# Shaping a minibinder for a deazaflavin-dependent oxidoreductase

The target was a deazaflavin-dependent oxidoreductase of the nitroreductase family, from Actinomycetes. The chain used here may represent just one domain of it.

Target sequence: MTDTADRSYDVRAVRRALAIGPGSPREARTIDITTLGRRTGRPRRIEIWFHHVDGRWYLSGMPVPRSWHANLSAHPHFTFHLKNGVRADLPATAVPVKDPAVRHRVLSAVVALQDEPGLRTRVTQRQRLEDWLKHSPLIEIVFDDERLRPPLS

Starting minibinder, 94 residues: SKEEVEQEIFDALLKIFAAYVFDDDDDKAAQEAFQFKSPAAQEYFNKLNSKIYDLFSEIAKELDKLLDENDGNVTYEMIEDVVEKLFDEFLKKN

Co-folded model of the target and the binder:
């Protein structure tokens, strides 16, 4: 029954690593993801930030078309890799965020990070929520391991 | 100069869309591309705002079409040609 390779990690440590907030440093947000290339069918591993908003987890980015988003649209199962402090490879599924109210709340929180003192020193373009709402990708990360999912209400 | 500003923006577009086509670390590429060296290029880019993001969508659509039509075999030169054509058309409108 137990596939220890899939669930060998320390669940409590992983849950703590996933519980980032607005004051968390950039290293705590920095993960890798491995997606299946939509053209090649090969694993593609990249570095990205993840986000924790209202007890759920997300991937997003500046309003630019993204290969990782296109890959996940074609094949939503991927691996989420914790690599800073806690190291764990977490199977997950990408779920597009379609509800405009949820999209607005999550992207508001993500864009607000540009004002967090520890995240950037700046000569960079000021990000505008309206651009992100129109053009930014937003997916929810749903972990295969139910012990890592948000509590049921 | 105007030509130098436009070249800097063009180079940023190429960086972003090469990463997109080659399925590379395009989140990092996008962040780095928008760190323009000259203040004039940064100011010009800021003024383009939502219009530039519409251009990004158009470029991505055309590159996806090329990827489909060529069974994934898209060269850097093909990316340059698409970006140049669409950026030139964009500049004439704006």
């Amino acid at each position: 029954m137990t596939d220890t390779a899939d669930r060998s990690y320390d669940v409590r440590a992983v849950r703590r690593a996933l519980a980032i907030g607005p004051g968390s440093p950039r290293e705590a947000r920095t993960i890798d993801i491995t997606t299946l290339g939509r053209r090649t069918g090969r694993p593609r591993r990249i570095e990205i930030w993840f986000h924790h908003v209202d007890g759920r987890w997300y991937l997003s980015g500046m309003p630019v078309p993204r290969s990782w988003h296109a890959n996940l649209s074609a094949h939503p199962h991927f691996t989420f890799h914790l690599k800073n402090g806690v190291r764990a490879d977490l199977p997950a599924t990408a779920v597009p965020v379609k509800d405009p109210a949820v999209r607005h709340r999550v992207l508001s929180a993500v864009v607000a990070l540009q004002d967090e003192p520890g995240l950037r020193t700046r000569v960079t373009q000021r990000q505008r929520l309206e651009d992100w709402l129109k053009h930014s990708p937003l997916i929810e990360i749903v972990f295969d391991d139910e012990r890592l999912r948000p509590p049921l209400s | 100069s105007k030509e130098e500003v436009e070249q800097e923006i063009f180079d940023a577009l190429l960086k972003i869309f090469a990463a997109y086509v080659f399925d590379d670390d395009d989140d990092k590429a996008a962040q780095e591309a928008f760190q323009f060296k000259s203040p004039a290029a940064q100011e010009y880019f800021n003024k383009l705002n939502s219009k530039i993001y519409d251009l990004f969508s158009e470029i991505a659509k055309e590159l996806d079409k090329l990827l489909d039509e060529n069974d994934g075999n898209v060269t850097y030169e093909m990316i340059e040609d698409v970006v140049e054509k669409l950026f030139d058309e964009f500049l004439k409108k704006n």

The site centred on a target loop running from Met62 to Arg66, followed by Ser67 and Trp68 in a helix. It was flanked by a basic patch (Arg38, Arg39 and Arg44), a second loop (Arg122 to Arg128) and a helix bearing Asp131, Lys134 and His135.

None of these binders was made or tested, so all structures and outcomes are predictions. Each mutant carried substitutions in the binder and was compared with the parent sequence, the best design up to that point.

## 1. Asp23→Trp, Asp26→Trp and Asp64→Trp

Replacing these three aspartates with tryptophan was predicted to destabilize the complex severely. Asp23, in a binder loop, had formed a salt bridge with target Arg44, while Asp26 in helix 2 had hydrogen-bonded to target Ser67 and Asp64 in helix 3 had paired with target Arg38. The mutant could not be placed reliably, so lost charge and added bulk were only plausible causes.

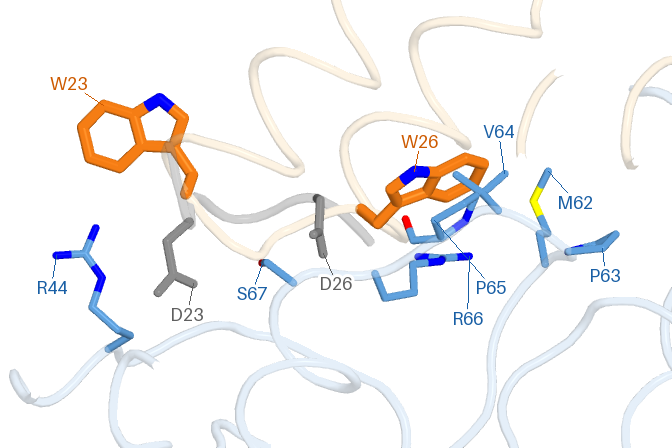
Asp23→Trp and Asp26→Trp laid onto the parent's pose near target Arg44, Arg66 and Ser67, with old side chains gray, new ones orange and target residues blue. In every panel, a dashed line is a polar contact in that particular model; some don't hold up in repeat predictions, and the text doesn't count them.

## 2. Ile16→Ser, Tyr20→Ser and Tyr53→Ser

The predicted effect of three serines was strongly negative. In binder helix 1, Ile16 had grazed target Val64, and Tyr20 had rested against target Pro65, Arg66 and Ser67. Tyr53 in helix 3 had lain against target Pro63, Asp131 and His135. No dependable binding arrangement emerged, perhaps because serine was too small to cover the central loop.

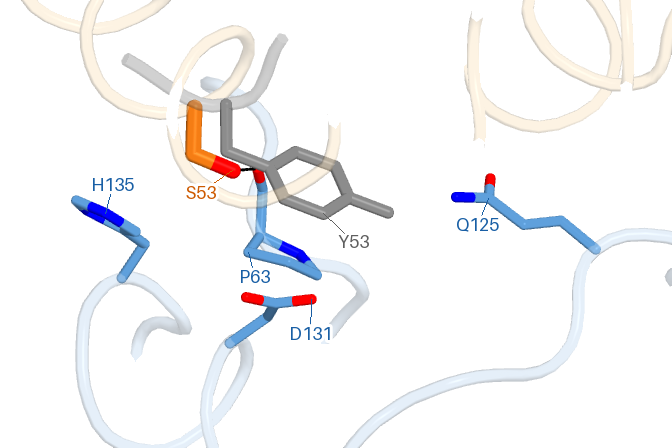
Tyr53→Ser beside target Pro63, Gln125, Asp131 and His135.

## 3. Tyr53→Met

Methionine at position 53 left predicted stability about the same. It preserved the packing against target Pro63, Asp131 and His135 but lost the hydrogen bond to Gln125. This suggested that filling the space mattered more here than tyrosine's hydroxyl. The parent sequence kept Tyr53.

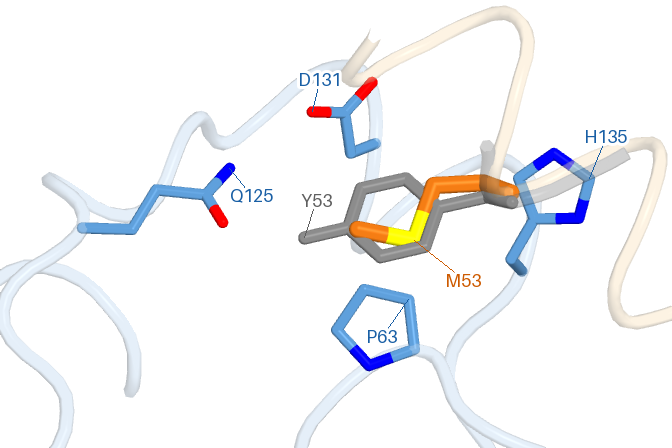
Tyr53→Met with target Pro63, Gln125, Asp131 and His135.

## 4. Ser50→Gln

This helix 3 substitution had a neutral predicted effect and was not retained. Serine had hydrogen-bonded to target Asp131, whereas glutamine only brushed Arg128, Glu130 and Asp131. Either that bond contributed little or shifts elsewhere made up for it.

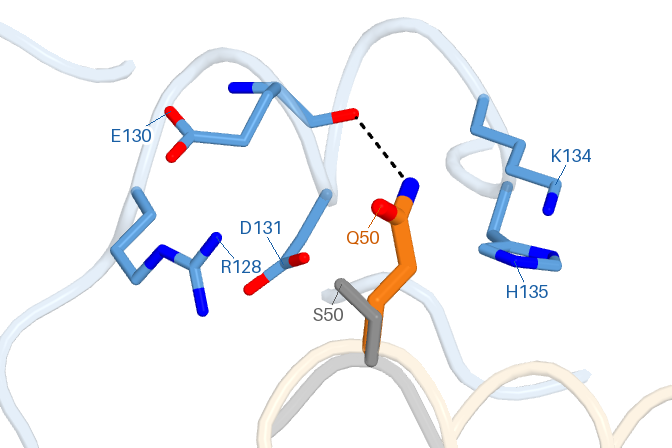
Ser50→Gln near target Arg128, Glu130 and Asp131.

## 5. Asp26→Thr

Threonine at position 26 was predicted to stabilize the complex greatly, and this mutant became the parent sequence. Thr26 kept the hydrogen bond to the backbone of target Ser67 but gave up aspartate's other contacts. Meanwhile, binder Ile16, Asp25 and Asp27 gained packing against target Pro65, Ile46 and Arg66, respectively. Removing one charge from a run of aspartates may have helped the segment settle, though the contacts did not fully explain so large a gain.

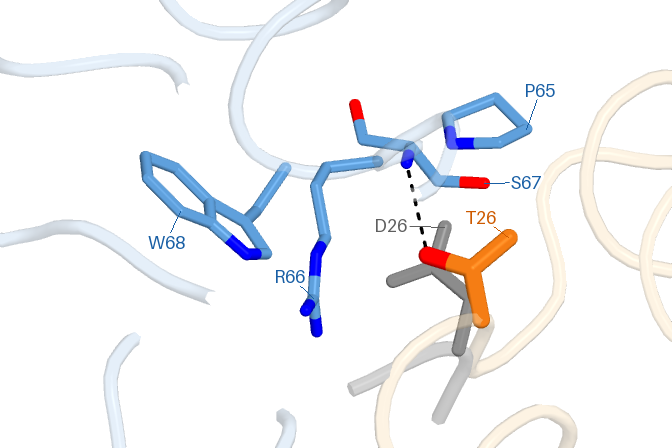
Asp26→Thr alongside target Pro65, Arg66, Ser67 and Trp68.

## 6. Asp24→Glu

Lengthening this loop residue made no appreciable difference to predicted stability, so Asp24 stayed. Both versions hydrogen-bonded to target Ser67 through their own backbone, which probably explained why side-chain length mattered little.

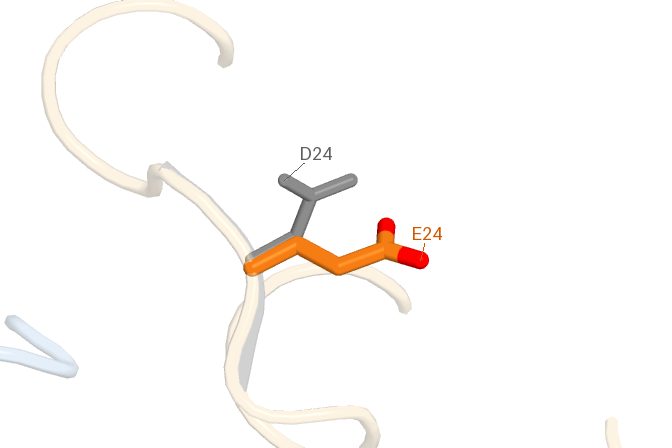
Asp24→Glu, with no target residue near enough to be drawn.

## 7. Asn49→Met

The predicted effect of methionine at this helix 3 position was positive, and it was carried forward. Asparagine had made only glancing contacts, but Met49 settled against target Gln125, Gln127 and Arg128. Those polar residues have carbon-rich stems, which likely suited a flexible, nonpolar neighbour. Binder Phe56 and Ala60 also gained contact with target Pro65.

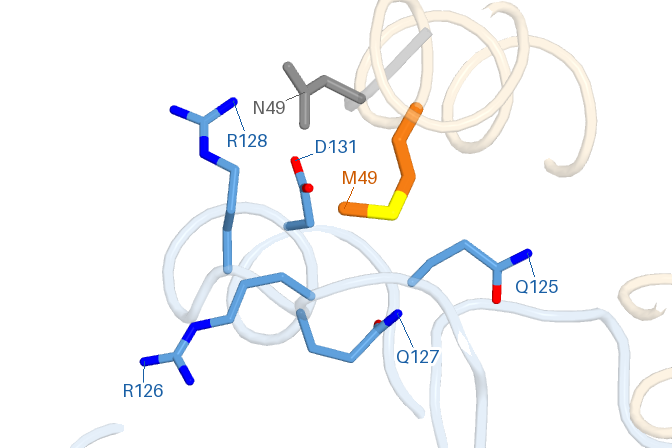
Asn49→Met next to target Gln125, Gln127 and Arg128.

## 8. Asp27→Leu

Leucine at this helix 2 position was predicted to destabilize the complex sharply. Aspartate had formed a salt bridge with target Arg66 and a hydrogen bond with Trp68. Leucine could make neither and scarcely reached target Glu47. Binder Asp24 and Thr26 also lost their bonds to target Ser67, suggesting that the acid helped position the whole segment.

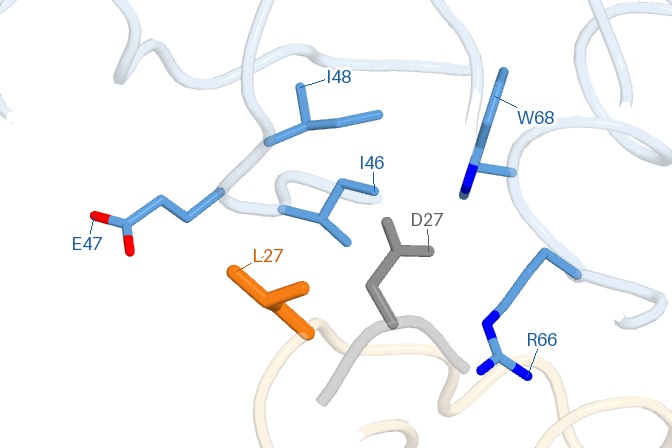
Asp27→Leu among target Glu47, Arg66 and Trp68.

## 9. Gln31→Tyr, Phe34→Val and Phe45→Asn

Together, these substitutions had a large negative predicted effect. In binder helix 2, Tyr31 gained packing against target Arg122, but Val34 lost phenylalanine's hold on target Met62 and Val64. In helix 3, Asn45 only skimmed target Gln125, where Phe45 had rested. Losing the two phenyl rings probably outweighed the new contact, although neither loss was examined alone.

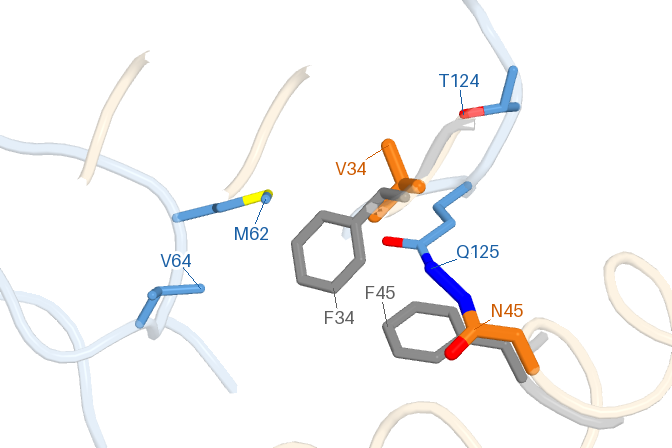
Phe34→Val and Phe45→Asn with target Met62, Val64, Thr124 and Gln125.

## 10. Phe17→Leu, Asp27→Glu and Gln42→Glu

This combination was predicted to stabilize the complex, and all three substitutions entered the parent sequence. Glu27 preserved the bonds to target Arg66 and Trp68, and its longer side chain added packing against Ile48 and Trp68. Glu42 in helix 3 kept a hydrogen bond to target Thr124 and added one to Gln125. Leu17 in helix 1 largely withdrew from target Pro65. Either glutamate could have helped, but the three contributions could not be separated.

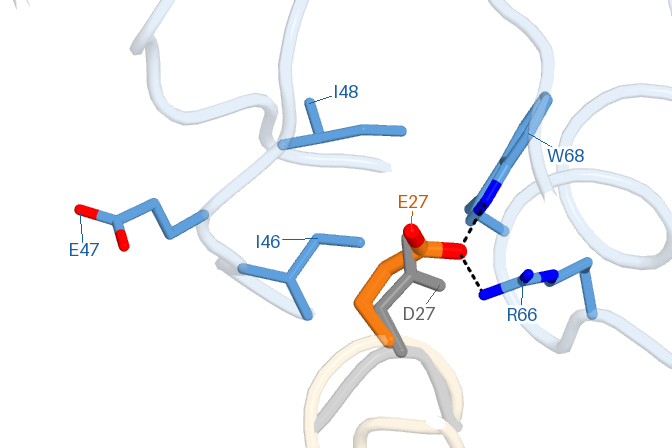
Asp27→Glu beside target Ile48, Arg66 and Trp68.

## 11. Phe34→Ser, Gln35→Val and Glu42→Leu

For this mutant, the predicted effect was negative. Ser34 traded packing on target Met62 and Val64 for contact with Val123 and backbone hydrogen bonds to Thr124. Val35, in a binder loop, lost a hydrogen bond to the backbone of target Arg122, and Leu42 lost those to target Thr124 and Gln125. The new contacts apparently failed to cover these losses.

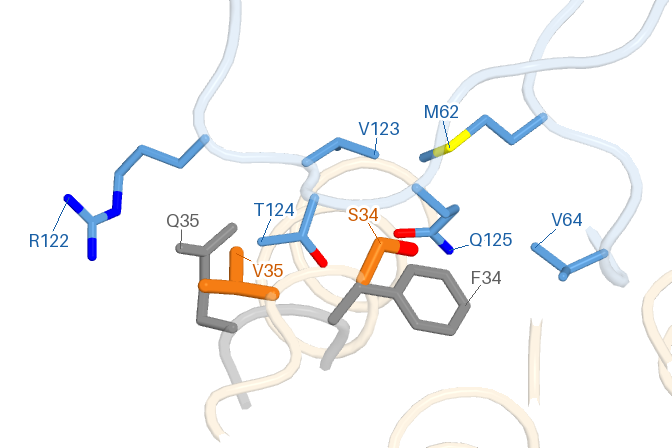
Phe34→Ser and Gln35→Val near target Met62, Val64, Arg122 and Thr124.

## 12. Glu27→Tyr

Tyrosine at position 27 was predicted to destabilize the complex greatly. The ring lay against target Trp49 and abandoned Ile48, Arg66 and Trp68, while binder Ala19 and Asp24 lost backbone bonds to target Ser67. As with leucine, an uncharged side chain seemed unable to replace the carboxylate.

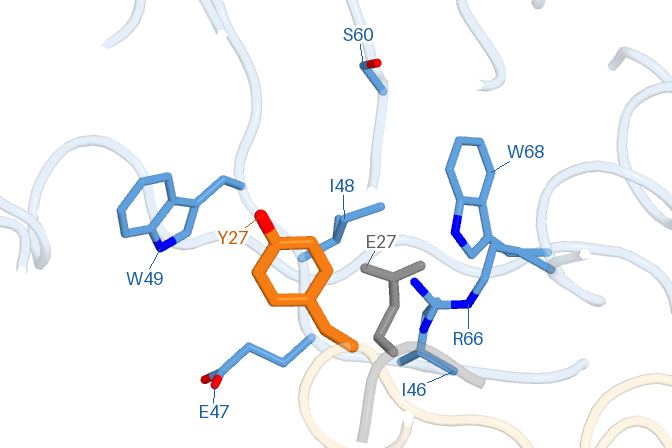
Glu27→Tyr amid target Ile48, Trp49, Arg66 and Trp68.

## 13. Asp23→Glu, Asn46→Ser and Asp54→Glu

Predicted stability held roughly steady with these substitutions, and none was kept. Glu23 still paired with target Arg44 and exchanged a salt bridge to Arg38 for hydrogen bonds along the backbone of Arg38 to Thr40. In binder helix 3, Glu54 maintained the salt bridge to target Lys134, and position 46 remained peripheral. Conserving both charges may have been enough.

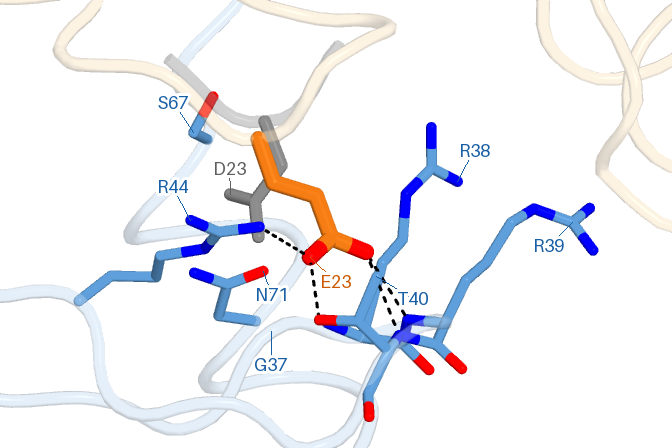
Asp23→Glu with target Arg38, Arg39, Thr40 and Arg44.

## 14. Ala30→Val, Met49→Gln and Ser57→Asp

The predicted effect of this trio was neutral, leaving the parent sequence unchanged. Val30 in helix 2 gained packing against target Met62 and Arg66. Gln49 swapped packing on target Gln125 for a hydrogen bond to the backbone of Arg126, and Asp57 in helix 3 touched target His135 as serine had. Gains and losses may have cancelled.

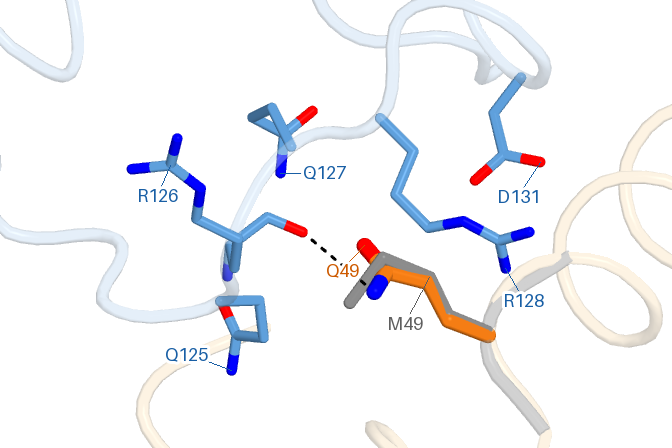
Met49→Gln alongside target Gln125, Arg126, Gln127 and Arg128.

## 15. Ile16→Trp, Phe34→Thr and Tyr53→Ile

A strongly negative effect was predicted for these substitutions. Trp16 reached target Met62 as well as Val64, but Thr34 lost both. Ile53 stayed against target Pro63 and Asp131 and gained His135, while losing Val64 and a hydrogen bond to Gln127. Every mutant lacking Phe34 had fared poorly, which suggested that its ring mattered, though it was never replaced alone.

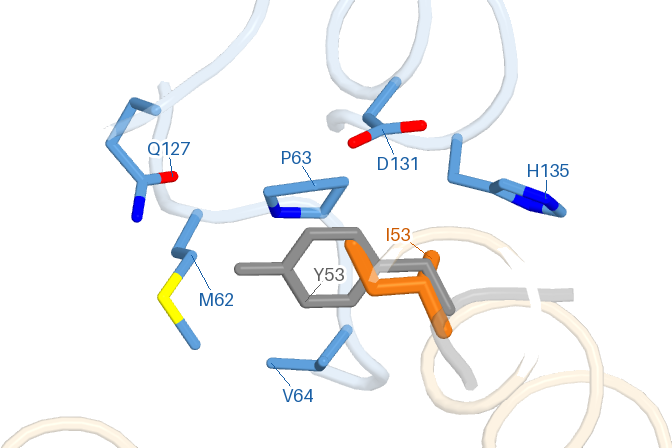
Tyr53→Ile near target Pro63, Val64, Gln127, Asp131 and His135.

## The best design

Mutant 10 was the best overall and was predicted to form a far more stable complex than the starting design. It carried Phe17→Leu, Asp26→Thr, Asp27→Glu, Gln42→Glu and Asn49→Met.

Final sequence: SKEEVEQEIFDALLKILAAYVFDDDTEKAAQEAFQFKSPAAEEYFNKLMSKIYDLFSEIAKELDKLLDENDGNVTYEMIEDVVEKLFDEFLKKN

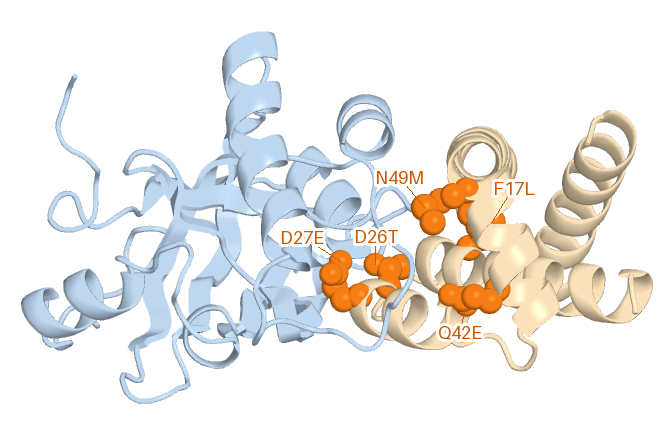
The final complex, with the target pale blue, the binder pale orange and side chains that differ from the start as orange spheres.

## What this target wants from a binder

The predictions most clearly favored an acid at binder position 27, facing target Arg66 and Trp68, and threonine over aspartate at position 26. They also preferred methionine to asparagine at position 49, against the target loop around Gln125, although glutamine was tolerated there in one combination.

Along the target's nonpolar stretch from Met62 to Pro65, the favored designs placed large side chains: Tyr20, Phe34, Tyr53 and Phe56. Methionine served about as well at position 53, the evidence for positions 20 and 34 came only from combined substitutions, and position 56 was never varied. Around this core, aspartate or glutamate at binder positions 23 and 54 paired with target Arg44 and Lys134, while binder Glu42 and Phe45 met target Gln125 with a hydrogen bond and a ring, respectively.

The predictions argued against leucine or tyrosine at position 27, against trading several interface acids for tryptophan, and against combinations that shrank the central aromatics. Overall, they favored a binder that covered the nonpolar loop and offered acids to the positive charges around it.